# Designing a minibinder against a DUF2147 domain-containing protein

The target is a DUF2147 domain-containing protein from Hyphomicrobiales.

Target sequence: MMMRRIAALCYISLAGCSALAAQERSPDGVWLRDDGNARVRIAPCGSKLCATNLWIKDTSKGEEVGDRLVMSLDRKSDSELTGTAYDPKRQKTYRITVIVNSTSLTTRGCILGGLLCRGVNWTPAKGG

Starting binder sequence: GEKLYIRFPDGEEFELDLEKLKEFPKFSPEFVEELEEKAAHGYKLHPNMTKEEVEKLSEDEFIELLKKLQ

A model of the two together, with the target as the first chain:
Amino acid sequence: MMMRRIAALCYISLAGCSALAAQERSPDGVWLRDDGNARVRIAPCGSKLCATNLWIKDTSKGEEVGDRLVMSLDRKSDSELTGTAYDPKRQKTYRITVIVNSTSLTTRGCILGGLLCRGVNWTPAKGG
Amino acid sequence: GEKLYIRFPDGEEFELDLEKLKEFPKFSPEFVEELEEKAAHGYKLHPNMTKEEVEKLSEDEFIELLKKLQ
């Protein structure tokens, strides 16, 4: 099943695309936010990608375990995905860029129509 | 080049996207130049409002807030 989806992305030839494809980096995994306050799982959820809080150190600002963002991302390169992140708790949609480095993530999220932005670095963490 | 930041009372900083700001039709070029000069000198904007309060503003209301911070 997965091999046929890869082949559908390669319309140039039946087999040549696979031999030349650079390795796409996946944002899936468990990540620690650079402020140390959250461990988050990123994984497929239906046709989208979800970021789910697994652990929150300080909940006083309203972050809770189980909080979830629903991301609709398009791949821009082997390491970069961009699109939107929907927060059902706040009913707000943010623009987001996800950069998957060899051993880290960088995310850039924006509010107010893209006027205010913040970059966040993430390192691998153990899941729950 | 230089980045302009907004520092909220809790210490959290966000980058103000000056290129995106130029896309808003009610925005004067003179105001953008003032903000670019502040960025070149390393200044940060310090609203009295929390990030949560600012998130509730419309884009137009946020622009009016920026003008008051000058």

All structures and effects on binding described here are computational predictions, not measurements.

Trial 1 makes the binder mutations I6->V and E23->Q. I6, on strand 1, rests against target L116, while E23 on helix 1 has no lasting contact. Predicted affinity is essentially unchanged, and the starting design remains the running best. V6 still reaches L116 and Q23 stays clear of the target, so the methyl group lost at position 6 seems dispensable.

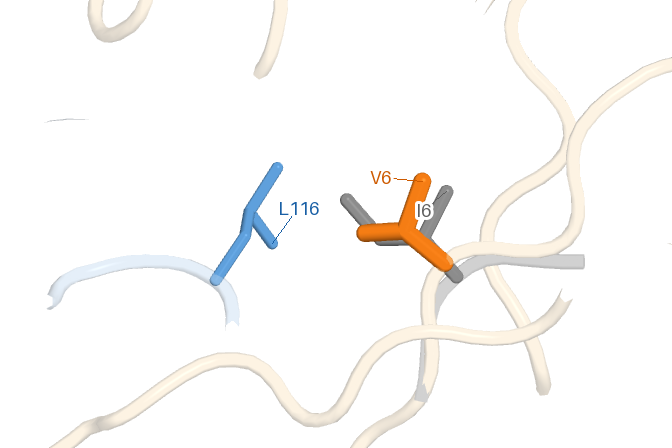
I6->V beside target L116, with the old side chain gray, the new one orange and the target blue. In every panel, a dashed line is a polar contact in that particular model; the text counts only contacts that most of the models share.

Trial 2 combines F14->V, E15->N, D17->Y and E55->D. On strand 2, F14 covers target L116, C117 and R118, while E15 forms a salt bridge with target R108 and a backbone hydrogen bond with C117. Loop residue D17 pairs with the backbone of target L115, and E55 on helix 3 meets target K92 and I111. The modelled interface deteriorates sharply. No reliable binding pose emerges, so the cause is uncertain, though a large nonpolar surface and the charge facing R108 are both removed.

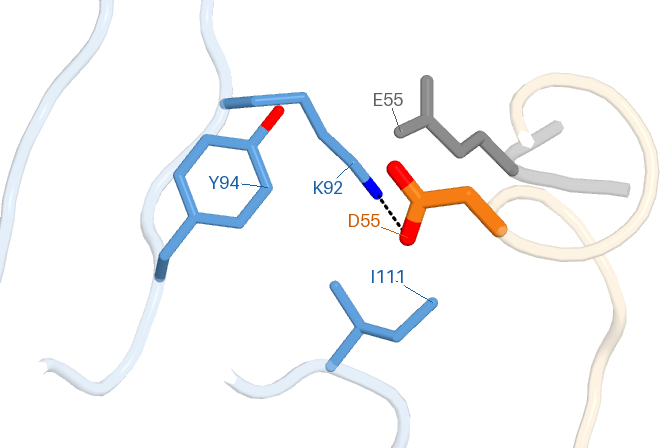
E55->D near target K92, Y94 and I111.

Trial 3 tests F8->I, D17->T, K20->Y and E59->S. D17 and K20 lie against target L115, with K20 also on target G114. F8 only grazes target L116, and E59 target L112 and G113. The set is predicted to impair binding. T17 keeps the backbone pairing and hydrogen-bonds to target R108, but neither it nor Y20 packs against L115. Poorer cover of that leucine may contribute, as may repulsion between binder K51 and target R118.

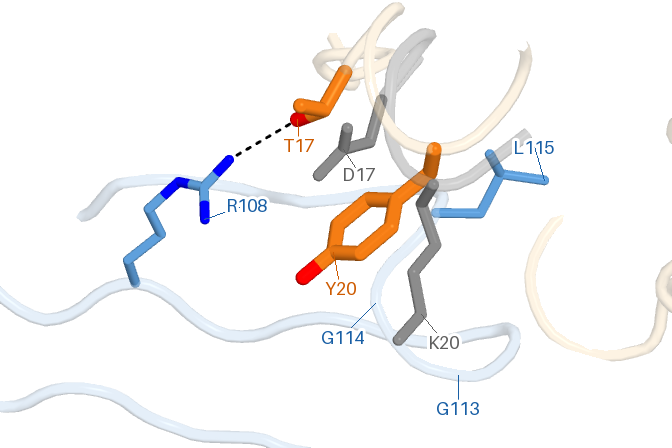
D17->T and K20->Y with target R108, G113, G114 and L115.

Trial 4 introduces F8->I, D17->A, K20->E and L21->P. F8 brushes target L116, and the other three gather around target L115. Predicted affinity falls steeply, and the binder cannot be placed with confidence. Proline lacks the backbone NH a helix needs, so distortion of helix 1 is one possible cause.

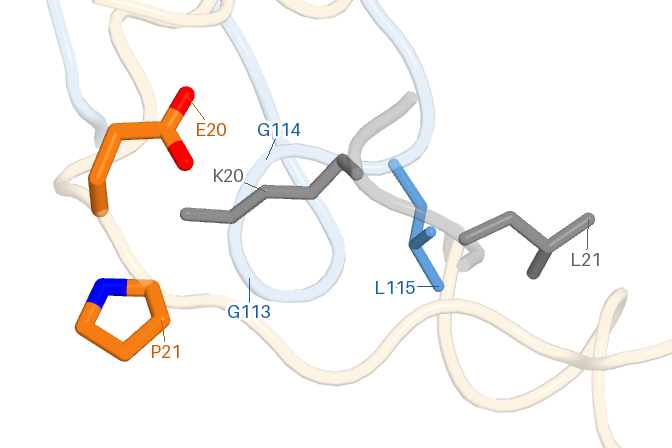
K20->E and L21->P laid onto the earlier pose, near target G113, G114 and L115.

Trial 5 makes I6->V, F14->M, K20->A and L57->M. I6 and F14 share target L116, K20 lies along target G114 and L115, and loop residue L57 skims target L112. The modelled interface improves, and all four mutations enter the running best. M14 keeps target L116 and C117 and trades target R118 for I111. A20 makes only light contact, while V6 and M57 behave like their predecessors. Flexible methionine may fit this nonpolar patch better than a rigid ring, although its effect is not isolated.

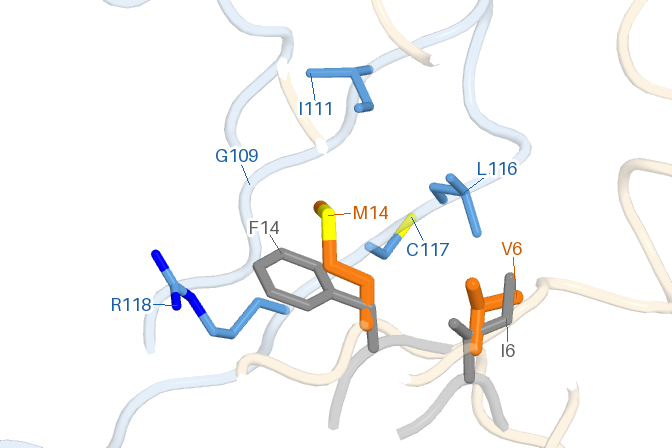
F14->M and I6->V with target G109, I111, L116, C117 and R118.

Trial 6 tries E13->S, E15->F, L16->P and F24->Y. E13 grazes target R118, E15 bridges to target R108, L16 sits on target L116, and F24 on target L115. The variant is expected to be a much weaker binder. F15 retains the backbone bond but cannot form the salt bridge, and Y24 leaves L115. Both losses probably matter, and P16, though still on L116, may strain strand 2.

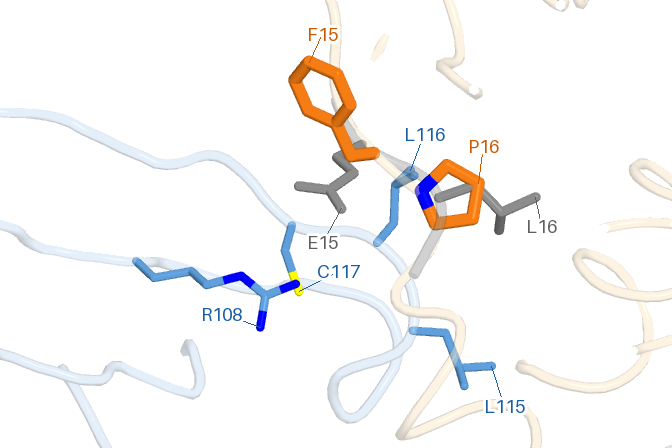
E15->F and L16->P with target R108, L115, L116 and C117.

Trial 7 pairs L21->A with K56->N. L21 on helix 1 presses on target L115, while K56 on helix 3 has no steady partner. The pair is predicted to stabilize the complex and is carried into the running best. N56 hydrogen-bonds to target K92. A21 hardly reaches L115, but binder L16 and F27 now close around it, and F24 gains target G113. The smaller residue may let its neighbours settle in, while asparagine likely suits K92 better than another lysine does.

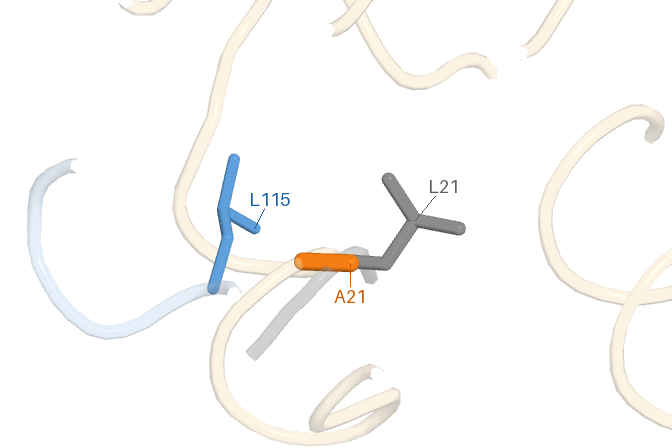
L21->A beside target L115.

Trial 8 applies E12->Q, E15->I, D17->M and F62->W. In the running best, E12 forms a salt bridge with target R118, and both E15 and D17 do so with target R108. F62 on helix 4 spans target L112, L115 and L116. Predicted affinity falls sharply. Those salt bridges vanish and W62 loses L115. M17 adds packing against target L115 and C117, apparently too little to replace the charge pairing.

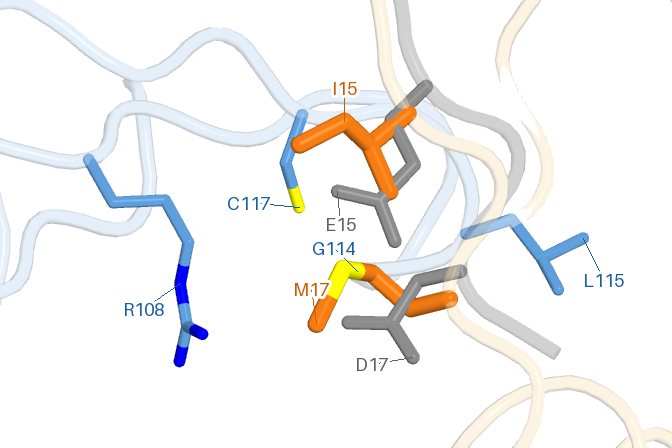
D17->M and E15->I with target R108, G114, L115 and C117.

Trial 9 changes helix 4 with E59->L and F62->L. E59 rests on target L112 and hydrogen-bonds to the backbone of target G113, while F62 covers the target's leucine cluster. Predicted binding holds about level, and the running best stays. L59 only brushes target L115, L62 keeps just L112, and binder E55 gains contact with target K92. The lost helix 4 contacts thus appear replaceable.

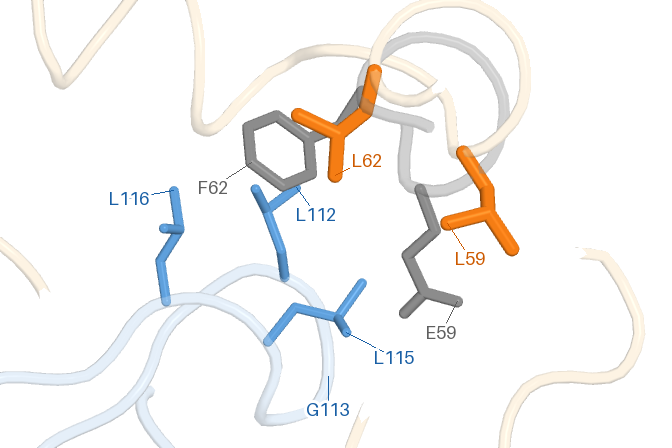
F62->L and E59->L with target L112, G113, L115 and L116.

Trial 10 brings together E15->W, L16->Y, D17->Q and V54->M. The two acids hold target R108, L16 touches target L115 and L116, and V54 on helix 3 skims target L112 and L116. The set is predicted to destabilize the complex severely. W15 spreads over target R108, C117, R118 and G119, and M54 reaches L116, but Y16 loses L115 and the R108 salt bridges disappear. Added contact area seems a poor substitute for complementary charge.

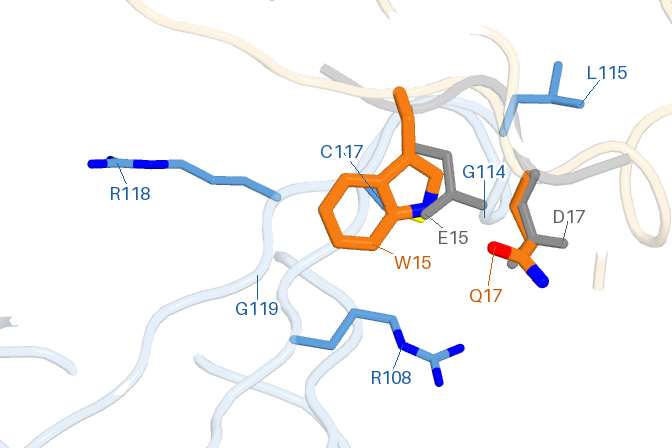
E15->W and D17->Q with target R108, L115, C117, R118 and G119.

Trial 11 makes E15->K, N56->D, S58->K and E59->S. E15 pairs with target R108 and N56 with target K92, while E59 and, faintly, S58 touch target L112. The variant is expected to be a weaker binder. D56 gains a salt bridge with K92, but K15 loses the one with R108, K58 makes no steady contact and S59 only light ones. Reversing the charge beside the arginine plausibly outweighs the gain.

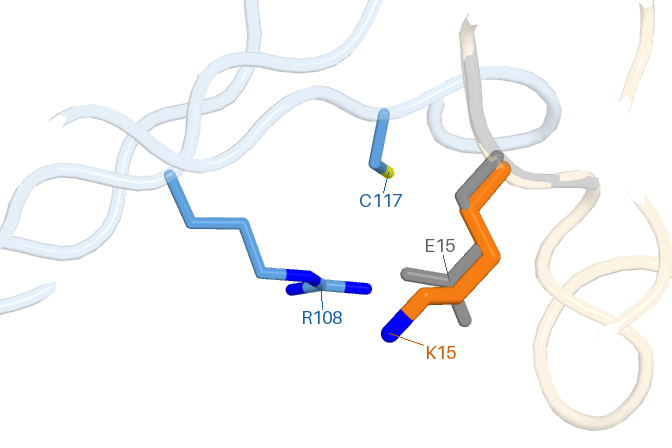
E15->K near target R108 and C117.

Trial 12 tests D17->W and E55->F. D17 bridges to target R108, and E55 lies against target I111. The modelled interface deteriorates greatly. W17 covers target R108 and C117, and F55 meets target K92, Y94 and I111. However, the salt bridge is gone, binder L16 leaves target L116, and contacts with target G113 are lost, suggesting that the rings also disturb the surrounding fit.

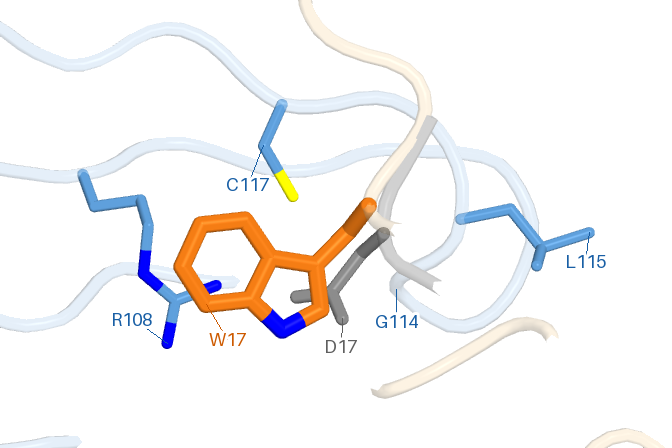
D17->W with target R108, G114, L115 and C117.

Trial 13 combines F8->V, E15->R, E59->D and F62->V. F8 grazes target L116, E15 pairs with target R108, and E59 and F62 cover the target loop around L112. These mutations are predicted to impair binding heavily. V8 and D59 lose touch with the target, V62 keeps only L112, and R15 only its backbone bond. An arginine facing R108, along with thinner packing, is the likely explanation.

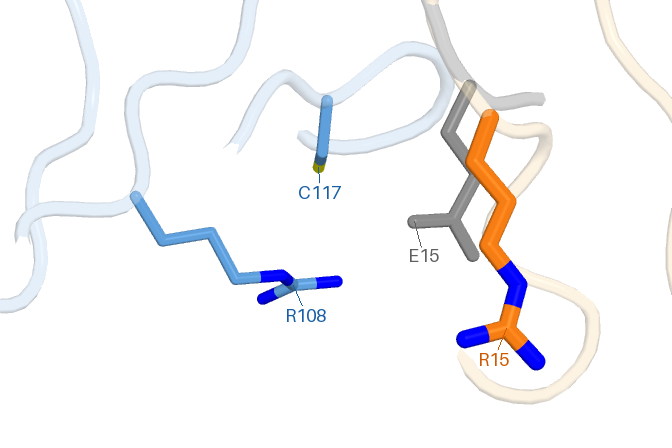
E15->R near target R108 and C117.

Trial 14 introduces E13->F and A21->W, at positions that lightly touch target R118 and L115, respectively. Predicted affinity falls a long way, with no dependable pose from which to read contacts. Tryptophan may crowd the space around L115 that binder L16, F24 and F27 share, though F13 cannot be ruled out.

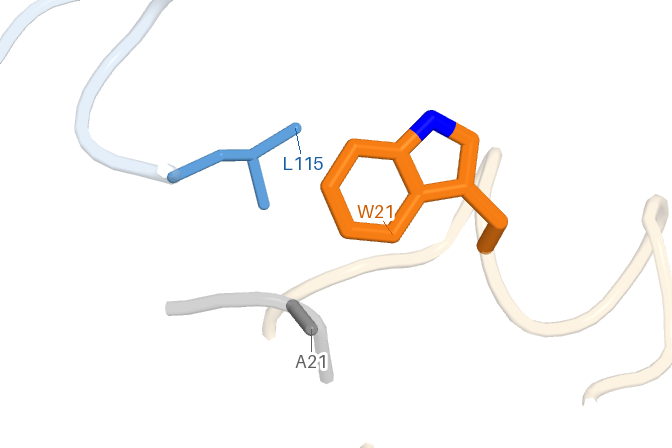
A21->W laid onto the earlier pose, beside target L115.

Trial 15 makes E15->K and E55->K, replacing the salt-bridge partner of target R108 and a residue lying on target I111. The result is expected to be a far weaker binder. K15 loses the bridge, and binder F62 slips off target L115. K55 keeps I111 and hydrogen-bonds to target Y94, but sits close to target R90. Both lysines probably meet repulsion from this positively charged surface.

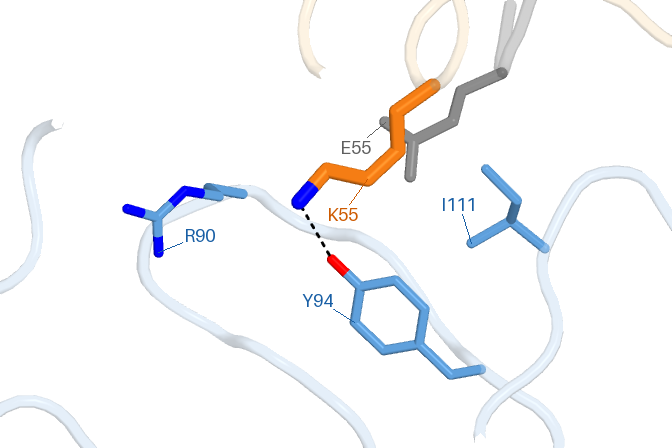
E55->K with target R90, Y94 and I111.

Trial 16 tries L16->V and E59->W. L16 contacts target L115 and L116, and E59 target L112 and G113. The modelled interface deteriorates. V16 no longer reaches L115, binder V6 leaves L116, and W59 keeps L112 without the bond to G113. Because trial 9 tolerates losing that bond, reduced leucine packing or tryptophan's bulk is the likelier cause.

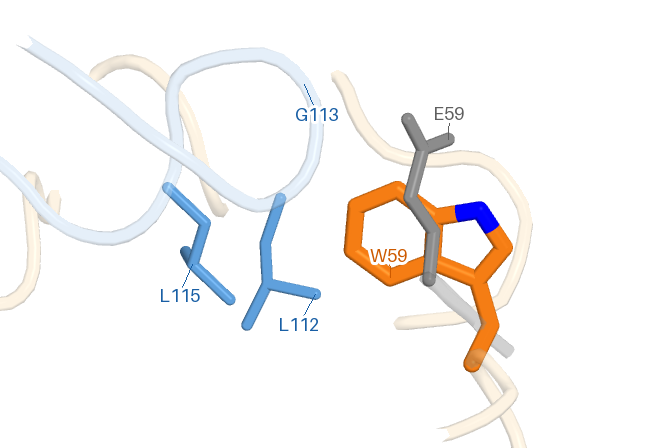
E59->W with target L112, G113 and L115.

Trial 17 pairs V6->T with E15->D. V6 rests on target L116, and E15 bridges to target R108. Predicted affinity falls. The more polar T6 scarcely touches L116, D15 makes no salt bridge, and binder E59 loses its hold on the target loop. Aspartate keeps the charge but may be too short to reach R108 from here.

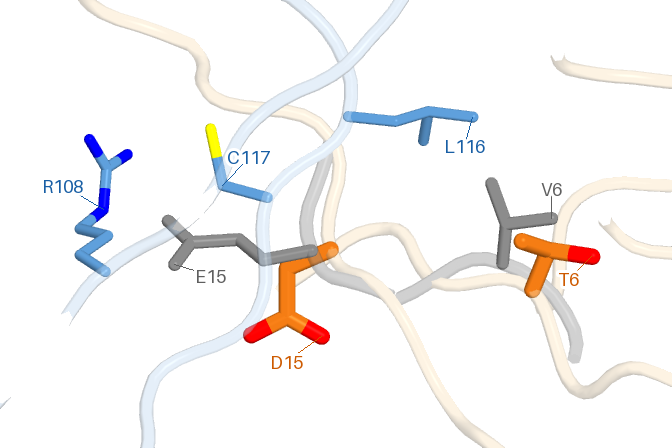
E15->D and V6->T with target R108, L116 and C117.

Trial 18 applies F27->H and E55->A. Loop residue F27 lies on target L115, and E55 on target I111. The pair is predicted to destabilize the complex. H27 has no lasting contact and A55 only skims target I111 and L112, so both probably leave nonpolar target surface less buried.

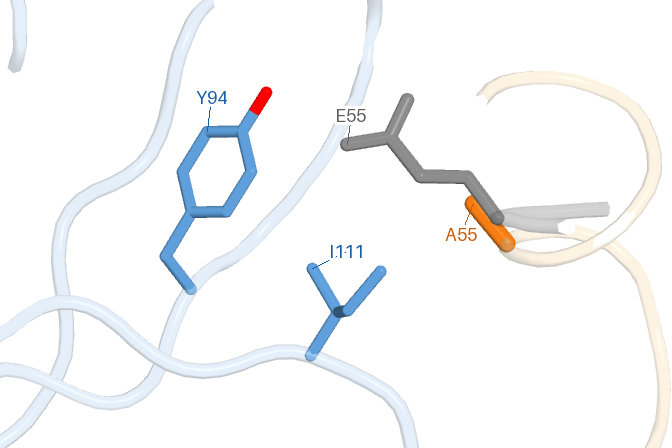
E55->A near target Y94 and I111.

The best design overall comes from trial 7 and carries I6->V, F14->M, K20->A, L21->A, K56->N and L57->M. Its interface is modelled with confidence, and it is expected to be a much stronger binder than the starting design.

Final binder sequence: GEKLYVRFPDGEEMELDLEAAKEFPKFSPEFVEELEEKAAHGYKLHPNMTKEEVENMSEDEFIELLKKLQ

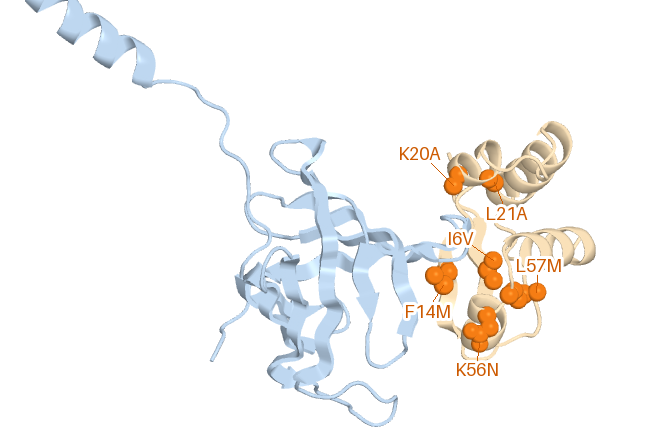
The final complex, with the target pale blue, the binder pale orange and side chains that differ from the start as orange spheres.

The predictions favor a binder that pairs its backbone with target C117 and L115 through positions 15 and 17 and offers acids to the nearby arginines: E15 and D17 for target R108, and E12 for target R118. Every variant that replaces E15 has lower predicted affinity, even with aspartate, though each carries other mutations too. Polar N56 provides a partner for target K92.

They also favor close nonpolar cover of target I111, L112, L115 and L116, supplied by binder V6, M14, L16, F24, F27 and F62 with help from E55 and E59. A small residue at position 21 appears to make room for this packing, and positions 59 and 62 tolerate a pair of leucines. The changes to avoid, as modelled, are positive charges facing target R108 or R90, bulky rings in place of the salt-bridging acids, prolines in strand 2 or helix 1, and smaller or more polar residues at positions 16, 24 and 27.